Q: The target is inosine-5'-monophosphate dehydrogenase, with this sequence: MGIKSFIGRRAKPQKGSSEKIKVSDYMTRNLTTFKPDQSVLEVIEILLKKRISGGPVVNDKNELVGIISEGDCMKQLSDCRYHNHPMEDVKVELHMIKNVDTIDGEMNVLDAASKFLESKHRRFPIIENGKLVGQISQRDVLRAAMELKGQSW

The starting design is a 66-residue minibinder: MSRAAVQRRARRIYERAEALGGPDEWYFRDPEQREAGENADRLLREELRPLVELMQAVAEEEEAAQ

The two are predicted to dock like this:
Amino acid sequence: MGIKSFIGRRAKPQKGSSEKIKVSDYMTRNLTTFKPDQSVLEVIEILLKKRISGGPVVNDKNELVGIISEGDCMKQLSDCRYHNHPMEDVKVELHMIKNVDTIDGEMNVLDAASKFLESKHRRFPIIENGKLVGQISQRDVLRAAMELKGQSW
Amino acid sequence: MSRAAVQRRARRIYERAEALGGPDEWYFRDPEQREAGENADRLLREELRPLVELMQAVAEEEEAAQ
């Protein structure tokens, strides 16, 4: 139970012509996250156990500072074996992707859909008040469009 | 243009992407899962533009009917 995220927790859409549908209404919460000072070896173990390919890196204030992927980890593993470097010394922050494109949780779903068109990202981290609160994918946008009721975008 | 048209198109796209079986998370794992995810992503990129255009048209019509 503790390793599963609480996927799909959402605010209920409002009826009628009230508020526009927001990214935060359809985002996925409770992400697997990593720390900057975590070893890449530990990250690899988590990725394998959870069968995922990466995730956001957050600091002690829960602010997004990067994204680490299996590809990043595998490159470091290969470099360590080639150069005989200890894996315990390789930290996430040295090899994570730092310039992460994000979406504010208050962005409406239409604008989020447009942002997907402008990028090659499969998903975006969602930021509210400087903190990581979730992620949204193209499929989440489709779910929002499929479930459209009285709200507007 | 109508919200029902948006809903029908979005559902069709979603179902096609789900049928490809690709992952919807930060993952890639084995080559088969990665390929399925890339195929789903390609489908989504191809279909998203006309969907967004339809959503925008509906939004503009609703705003004008204000």
């Amino acid at each position: 139970m503790g390793i599963k995220s609480f996927i799909g927790r959402r605010a209920k859409p409002q009826k009628g012509s009230s508020e526009k549908i927001k990214v935060s209404d359809y985002m996925t919460r409770n992400l697997t996250t990593f720390k900057p000072d975590q070893s890449v070896l530990e990250v690899i173990e988590i990725l394998l156990k959870k069968r995922i390919s990466g995730g956001p890196v957050v600091n002690d204030k829960n602010e997004l500072v990067g994204i680490i992927s299996e590809g990043d980890c595998m490159k470091q593993l290969s470099d360590c074996r080639y150069h005989n470097h200890p894996m315990e010394d390789v930290k996430v922050e040295l090899h994570m992707i730092k310039n992460v494109d994000t979406i504010d949780g208050e962005m409406n779903v239409l604008d989020a859909a447009s942002k997907f068109l402008e990028s090659k990202h499969r998903r975006f981290p969602i930021i509210e008040n400087g903190k990581l609160v979730g992620q949204i994918s193209q499929r989440d946008v489709l779910r929002a469009a499929m479930e459209l009721k009285g709200q507007s975008w | 243009m109508s919200r029902a048209a948006v809903q029908r198109r979005a559902r069709r796209i979603y179902e096609r992407a789900e049928a490809l079986g690709g992952p919807d998370e930060w993952y890639f794992r084995d080559p088969e899962q990665r390929e399925a995810g890339e195929n789903a992503d390609r489908l989504l990129r191809e279909e998203l533009r006309p969907l967004v255009e339809l959503m925008q048209a509906v939004a503009e019509e609703e705003e004008a009917a204000q």

A: Every structure and outcome here comes from computational prediction rather than laboratory measurement.

Q: Would ordering A10L give me a better predicted binder than the starting design?

A: No, a worse one is predicted. Ala10, in the binder's first helix, rests against the target's Ala145 and Met146. Leucine reaches those same residues, while binder Arg3 loses its hold on target Leu148 and the backbone of Lys149 and Gly150. The extra bulk may shift this end of the helix. The starting design remains the running best.

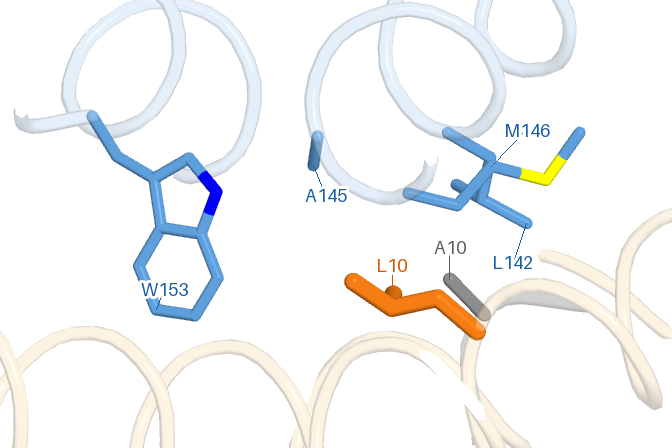
A10L is shown near target Ala145 and Met146, with the old side chain gray, the new one orange and target residues blue. Here and below, any dashes link polar atoms that lie close in one sampled model; the text goes by what most predictions agree on, which may be fewer bonds.

Q: Does the candidate with D24E and R45Q retain less predicted affinity than the running best?

A: No, it is predicted to retain about the same, so neither swap is kept. In the binder's loop, Asp24 forms a salt bridge with target Arg123 and a hydrogen bond with Ser137, but also lies near the like-charged Asp140. Glutamate gives up both the attractions and the repulsion, which may cancel out. Binder position 45, in the second helix, only grazes the target either way.

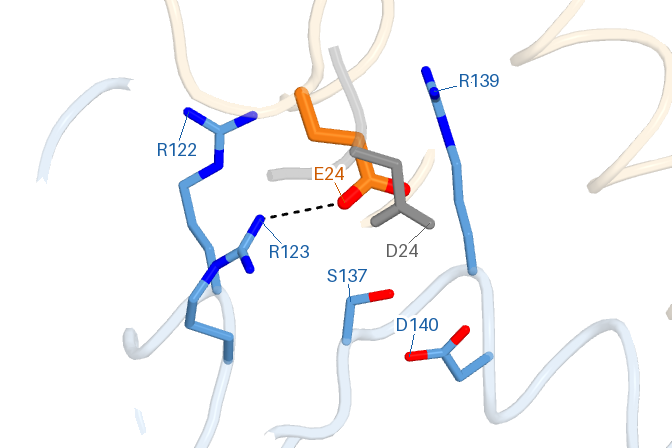
D24E is shown with target Arg123, Ser137, Arg139 and Asp140.

Q: Quick question: does V6I improve predicted binding?

A: Yes, predicted binding goes up. Val6 in the binder's first helix leans on target Trp153, and isoleucine keeps that contact while also reaching Leu148. One more carbon probably fills the hydrophobic space between them more completely. V6I enters the running best.

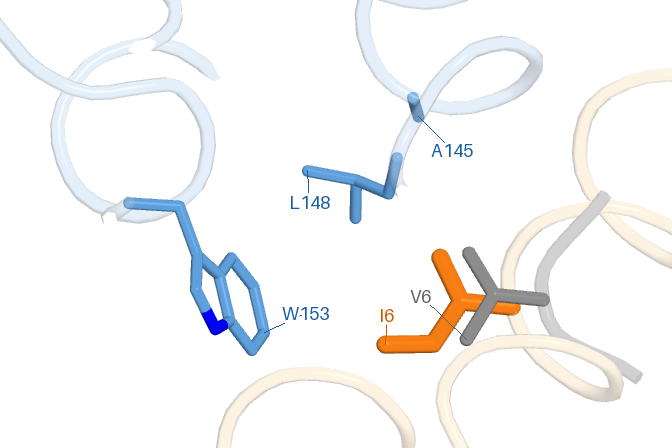
V6I is shown with target Ala145, Leu148 and Trp153.

Q: In your view, is Q7R with R49K a gain or a loss for modelled binding?

A: Seemingly neither; the prediction is a wash, and both are set aside. In the binder's first helix, Arg7 lies against target Met146 and Leu148 as glutamine does, keeping the hydrogen bond to the Leu148 backbone but not the one to Met146. In the second helix, Lys49 meets target Leu117 just as arginine does. These long side chains appear largely interchangeable here.

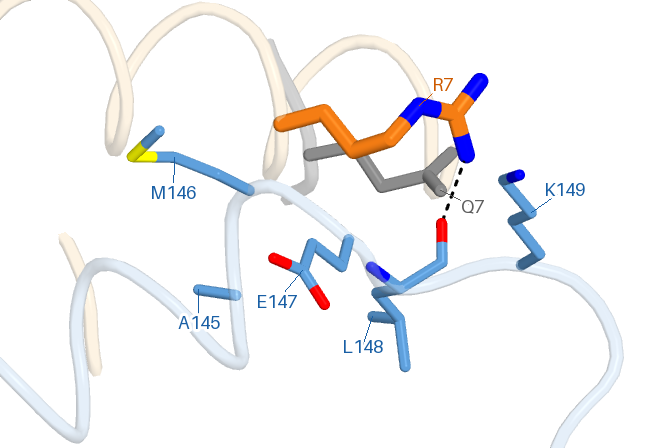
Q7R is shown beside target Met146 and Leu148.

Q: Are A17L and L48W together expected to make the binder stickier?

A: Yes, likely stickier, by prediction. Leu48 in the binder's second helix touches target Phe116 and Leu117. Tryptophan keeps those, spreads across Ala113, Gln138, Val141 and Leu142, and donates a hydrogen bond to the Ala113 backbone. Its broad ring seems to suit this mostly hydrophobic patch. Binder position 17 stays at the margin, so Trp48 is the likelier cause, though this candidate does not separate them. Both carry forward.

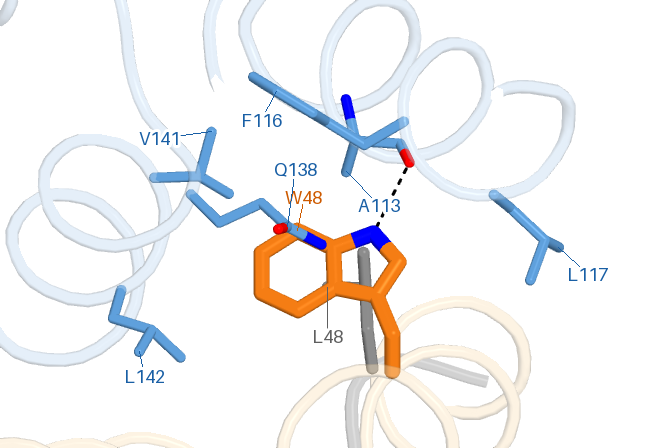
L48W is shown among target Ala113, Phe116, Leu117, Gln138, Val141 and Leu142.

Q: Would ordering A10P with L17V give me a better predicted binder than I have now?

A: No, the prediction is a worse binder, so the running best stands. The binder's Pro10 adds target Met146 to alanine's contact with Ala145, and Val17 settles against target Arg139. However, binder Arg3 comes away from target Leu148, Lys149 and Gln151. Proline lacks the backbone hydrogen that a helix needs, so distortion of the first helix is plausible.

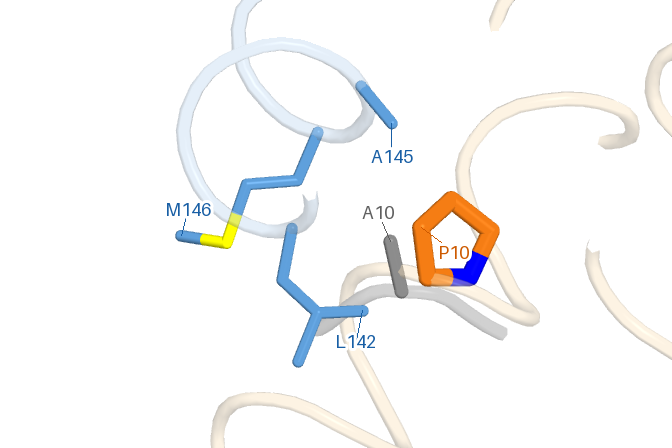
A10P is shown with target Leu142, Ala145 and Met146.

Q: Does the candidate with R3M and A10Y retain less computed affinity than the running best?

A: Yes, far less in the prediction, and it is dropped. In the running best, Arg3 hydrogen-bonds to the backbone of target Lys149 and Gln151, and Ala10 sits against target Ala145. The candidate cannot be placed reliably on the target, so its contacts are unknown. Methionine cannot make arginine's side-chain hydrogen bonds, and tyrosine may be too large; either could contribute.

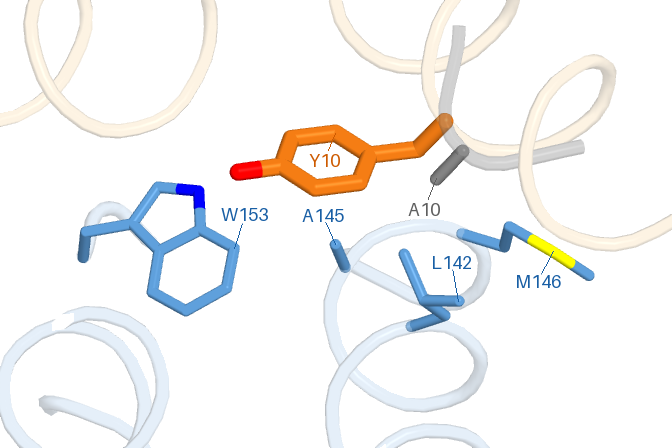
A10Y is shown with target Leu142, Ala145, Met146 and Trp153.

Q: Do R11K and Y27K make the modelled binding any better?

A: No, modelled binding stays about the same, and neither is adopted. Lys11 in the binder's first helix preserves arginine's contact with target Met146, presumably through its similar hydrocarbon stem. In the binder's loop, Tyr27 only brushes target Arg51 and Ile52, and Lys27 only brushes Glu70, so little seems to be at stake.

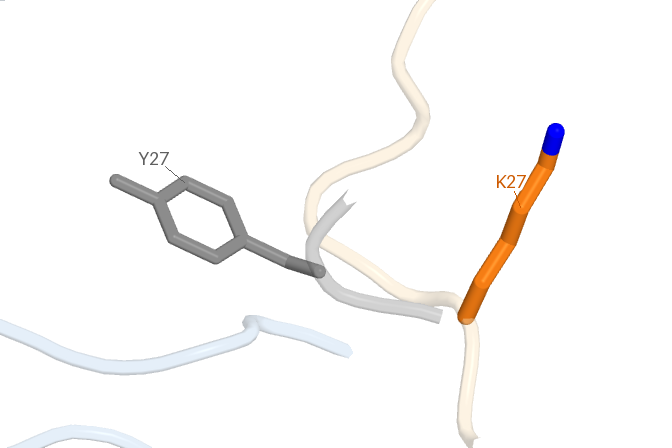
Y27K is shown with the old binder laid onto the new pose and no target residue near enough to draw.

Q: Is W26P with Y27G a predicted gain or a loss?

A: Seemingly a gain in predicted binding. The swapped loop residues' own contacts do not explain it: Trp26 rests on target Arg122, whereas Pro26 hardly reaches it, and position 27 stays peripheral. Elsewhere, binder Phe28 gains target Ile52, and binder Arg3 and Glu62 both engage target Trp153, although binder Gln7 and Arg29 each give something up. Rigid proline beside flexible glycine may reshape the loop. The pair joins the running best.

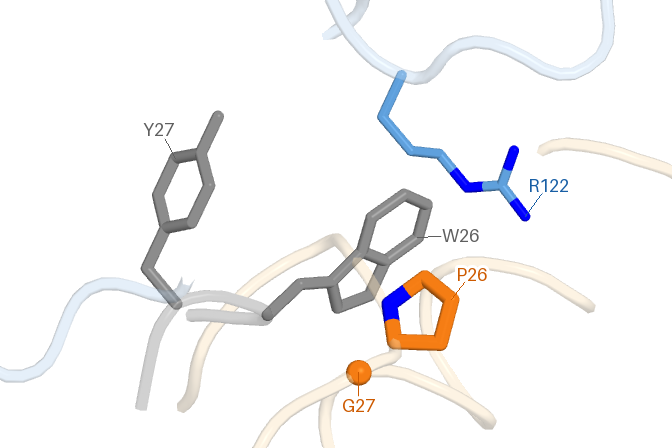
W26P and Y27G are shown near target Arg122, with the old binder laid onto the new pose.

Q: Are R3E and L17Y expected to make the binder stickier?

A: No, it is expected to be less sticky, so both are left behind. The binder's Glu3 still reaches target Leu148 and Lys149, but lacks arginine's contact with Trp153 and bonds to the backbone of Gly150 instead of Gln151. Binder Glu62 also loses its bond to Trp153, while Tyr17 now lies against target Arg139. A poorer fit to the target's tail may be responsible, though neither swap is isolated.

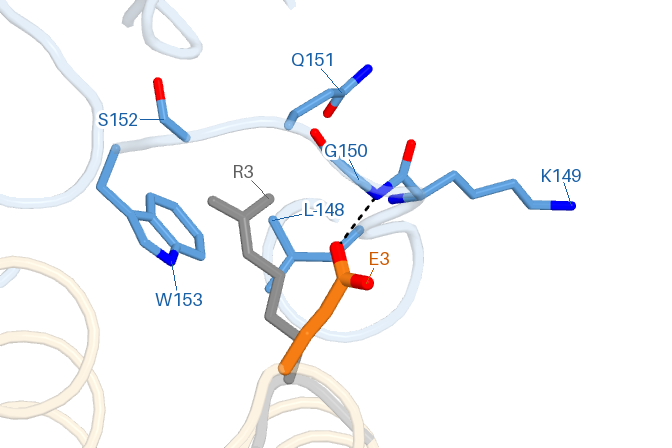
R3E is shown along the target stretch from Leu148 to Trp153.

Q: Would ordering Y14P give me a better predicted binder?

A: No, a far worse one is predicted, and Tyr14 stays. From the binder's first helix, its ring covers target Arg139, Leu142 and Met146. With proline, no dependable arrangement of the complex emerges. The swap probably both removes a broad contact surface and disrupts the helix.

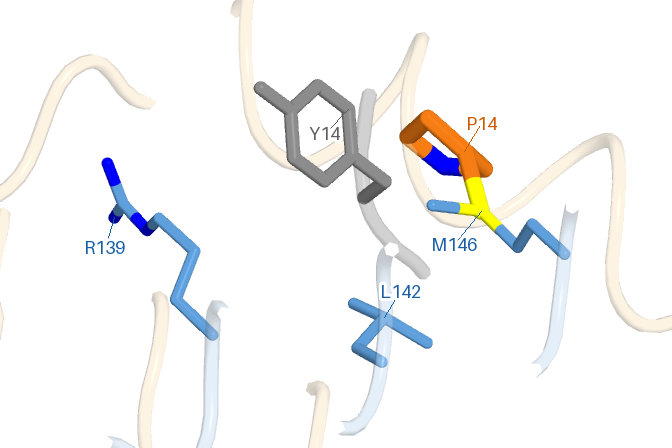
Y14P is shown with target Arg139, Leu142 and Met146.

Q: Does the candidate with Y14D and D24W hold less predicted affinity than the running best?

A: Yes, it is predicted to hold less and is not kept. The binder's Asp14 forms a salt bridge with target Arg139 and still touches Met146, but loses Leu142. In the binder's loop, Trp24 gives up aspartate's salt bridge to Arg139, resting against it instead and making a backbone hydrogen bond to target Arg122. The charge pair effectively moves, apparently without making up for the lost tyrosine ring.

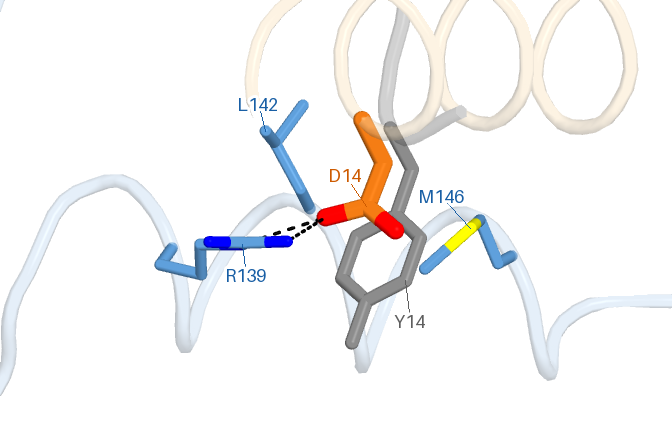
Y14D is shown with target Arg139, Leu142 and Met146.

Q: Briefly, do V52Q and A59F improve computed binding?

A: No, computed binding is about the same, leaving the running best unchanged. Both sit in the binder's second helix. Gln52 keeps valine's contacts with target Ala113 and Leu117 and hydrogen-bonds to Ser114, but binder Gln56 loses its own bond to that serine, suggesting an even trade. Phe59 adds target Leu110 to alanine's contact with Trp153, with no evident net benefit.

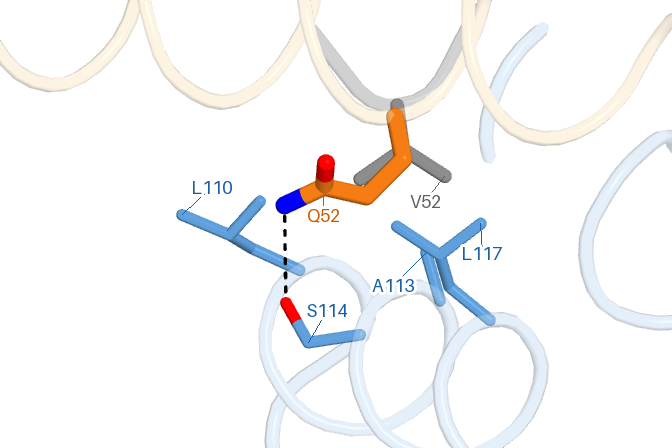
V52Q is shown with target Leu110, Ala113, Ser114 and Leu117.

Q: Would you call F28V with W48L a gain or a loss for predicted binding?

A: Seemingly a loss, as predicted, so neither carries forward. Back at leucine, binder position 48 touches only target Leu117 and Gln138, without tryptophan's wider coverage or its bond to the Ala113 backbone. In the binder's loop, Phe28 lies on target Ile52 and Ser53, whereas valine scarcely reaches the surface. Both swaps remove aromatic contact, and either could account for the decline.

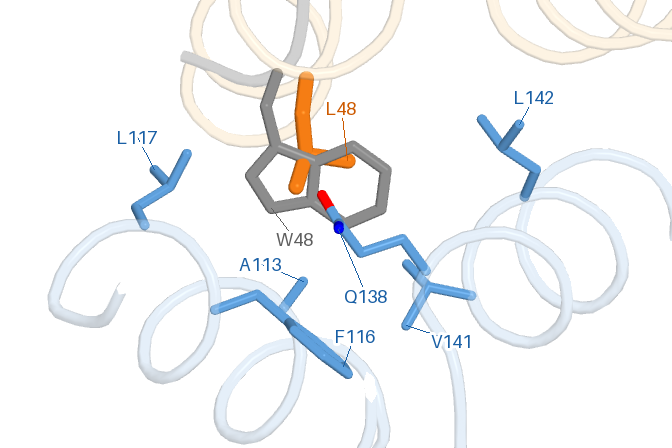
W48L is shown among target Ala113, Phe116, Leu117, Gln138, Val141 and Leu142.

Q: Are D41H and L51V likely to make the modelled binder stickier?

A: No, it is modelled as far less sticky, and the pair is discarded. Asp41 in the binder's second helix forms a salt bridge with target Arg122. Histidine still touches and hydrogen-bonds to that arginine, but offers no negative charge. Binder position 51 just skims target Leu142 either way, though valine is less suited to helices. The lost charge pair is a plausible cause, but the swaps are not separated.

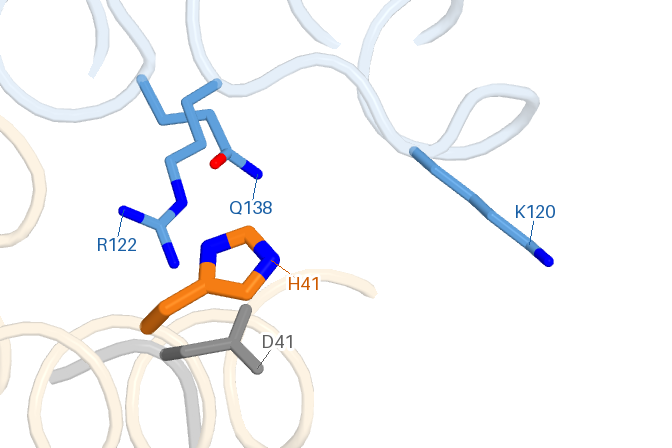
D41H is shown with target Lys120, Arg122 and Gln138.

Q: Would ordering E62K give me a better predicted binder than the running best?

A: No, it is predicted to be worse, so Glu62 remains. This residue, late in the binder's second helix, hydrogen-bonds to target Trp153, whereas lysine merely grazes Ser152. Binder Arg3 also loses Trp153 and its bond to the target's Lys149 backbone. Glutamate may help hold the target's tail where other binder residues can reach it.

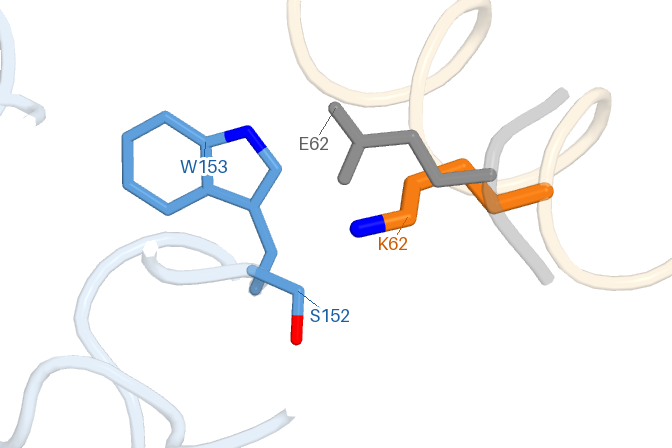
E62K is shown beside target Ser152 and Trp153.

Q: Does the candidate with A10V and A59G retain less predicted affinity?

A: Yes, far less is predicted, and neither swap is kept. The binder's Val10 touches target Met146 as well as Ala145, but binder Arg3 again lets go of target Leu148, Lys149 and Gln151. Gly59 removes the methyl group that meets target Trp153 and may loosen the second helix. Crowding on one side of the tail and lost support on the other could both contribute.

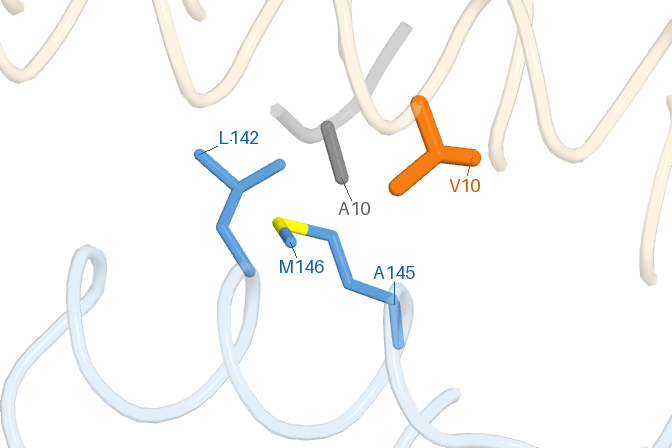
A10V is shown with target Leu142, Ala145 and Met146.

Q: Which design comes out best overall?

A: The one carrying V6I, A17L, W26P, Y27G and L48W. It is predicted to bind far better than the start, with a confidently modelled interface. Its sequence is: MSRAAIQRRARRIYERLEALGGPDEPGFRDPEQREAGENADRLLREEWRPLVELMQAVAEEEEAAQ

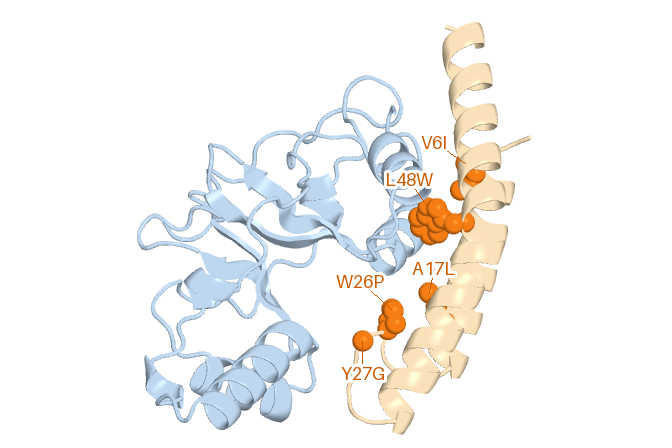
The whole final complex is shown with the target pale blue, the binder pale orange and the side chains that differ from the start as orange spheres.

Q: What does this target want from a binder?

A: The predictions favor hydrophobic bulk where there is room for it. That means binder Trp48 across the target patch around Phe116, Leu117 and Leu142, Tyr14 over target Arg139, Leu142 and Met146, and Ile6 against target Leu148 and Trp153. In the binder's loop, they favor Pro26 and Gly27 as a pair, with Phe28 resting on target Ile52 and Ser53.

Around those contacts, the favored design sets acidic side chains against the target's arginines: Asp41 with Arg122, Glu25 with Arg123, and Glu18 and Asp24 with Arg139. Binder Arg3 and Glu62 hydrogen-bond to the target's tail. Binder positions 7, 11 and 49 appear to tolerate other long polar side chains.

The predictions argue against anything larger than alanine at binder position 10, proline within the first helix, and charge reversal beside the target's tail. They also caution against giving up Asp41 or putting glycine at position 59, although those lessons, like the one for Arg3, rest on paired swaps. An added contact is not enough in itself, because it can come at the cost of contacts elsewhere.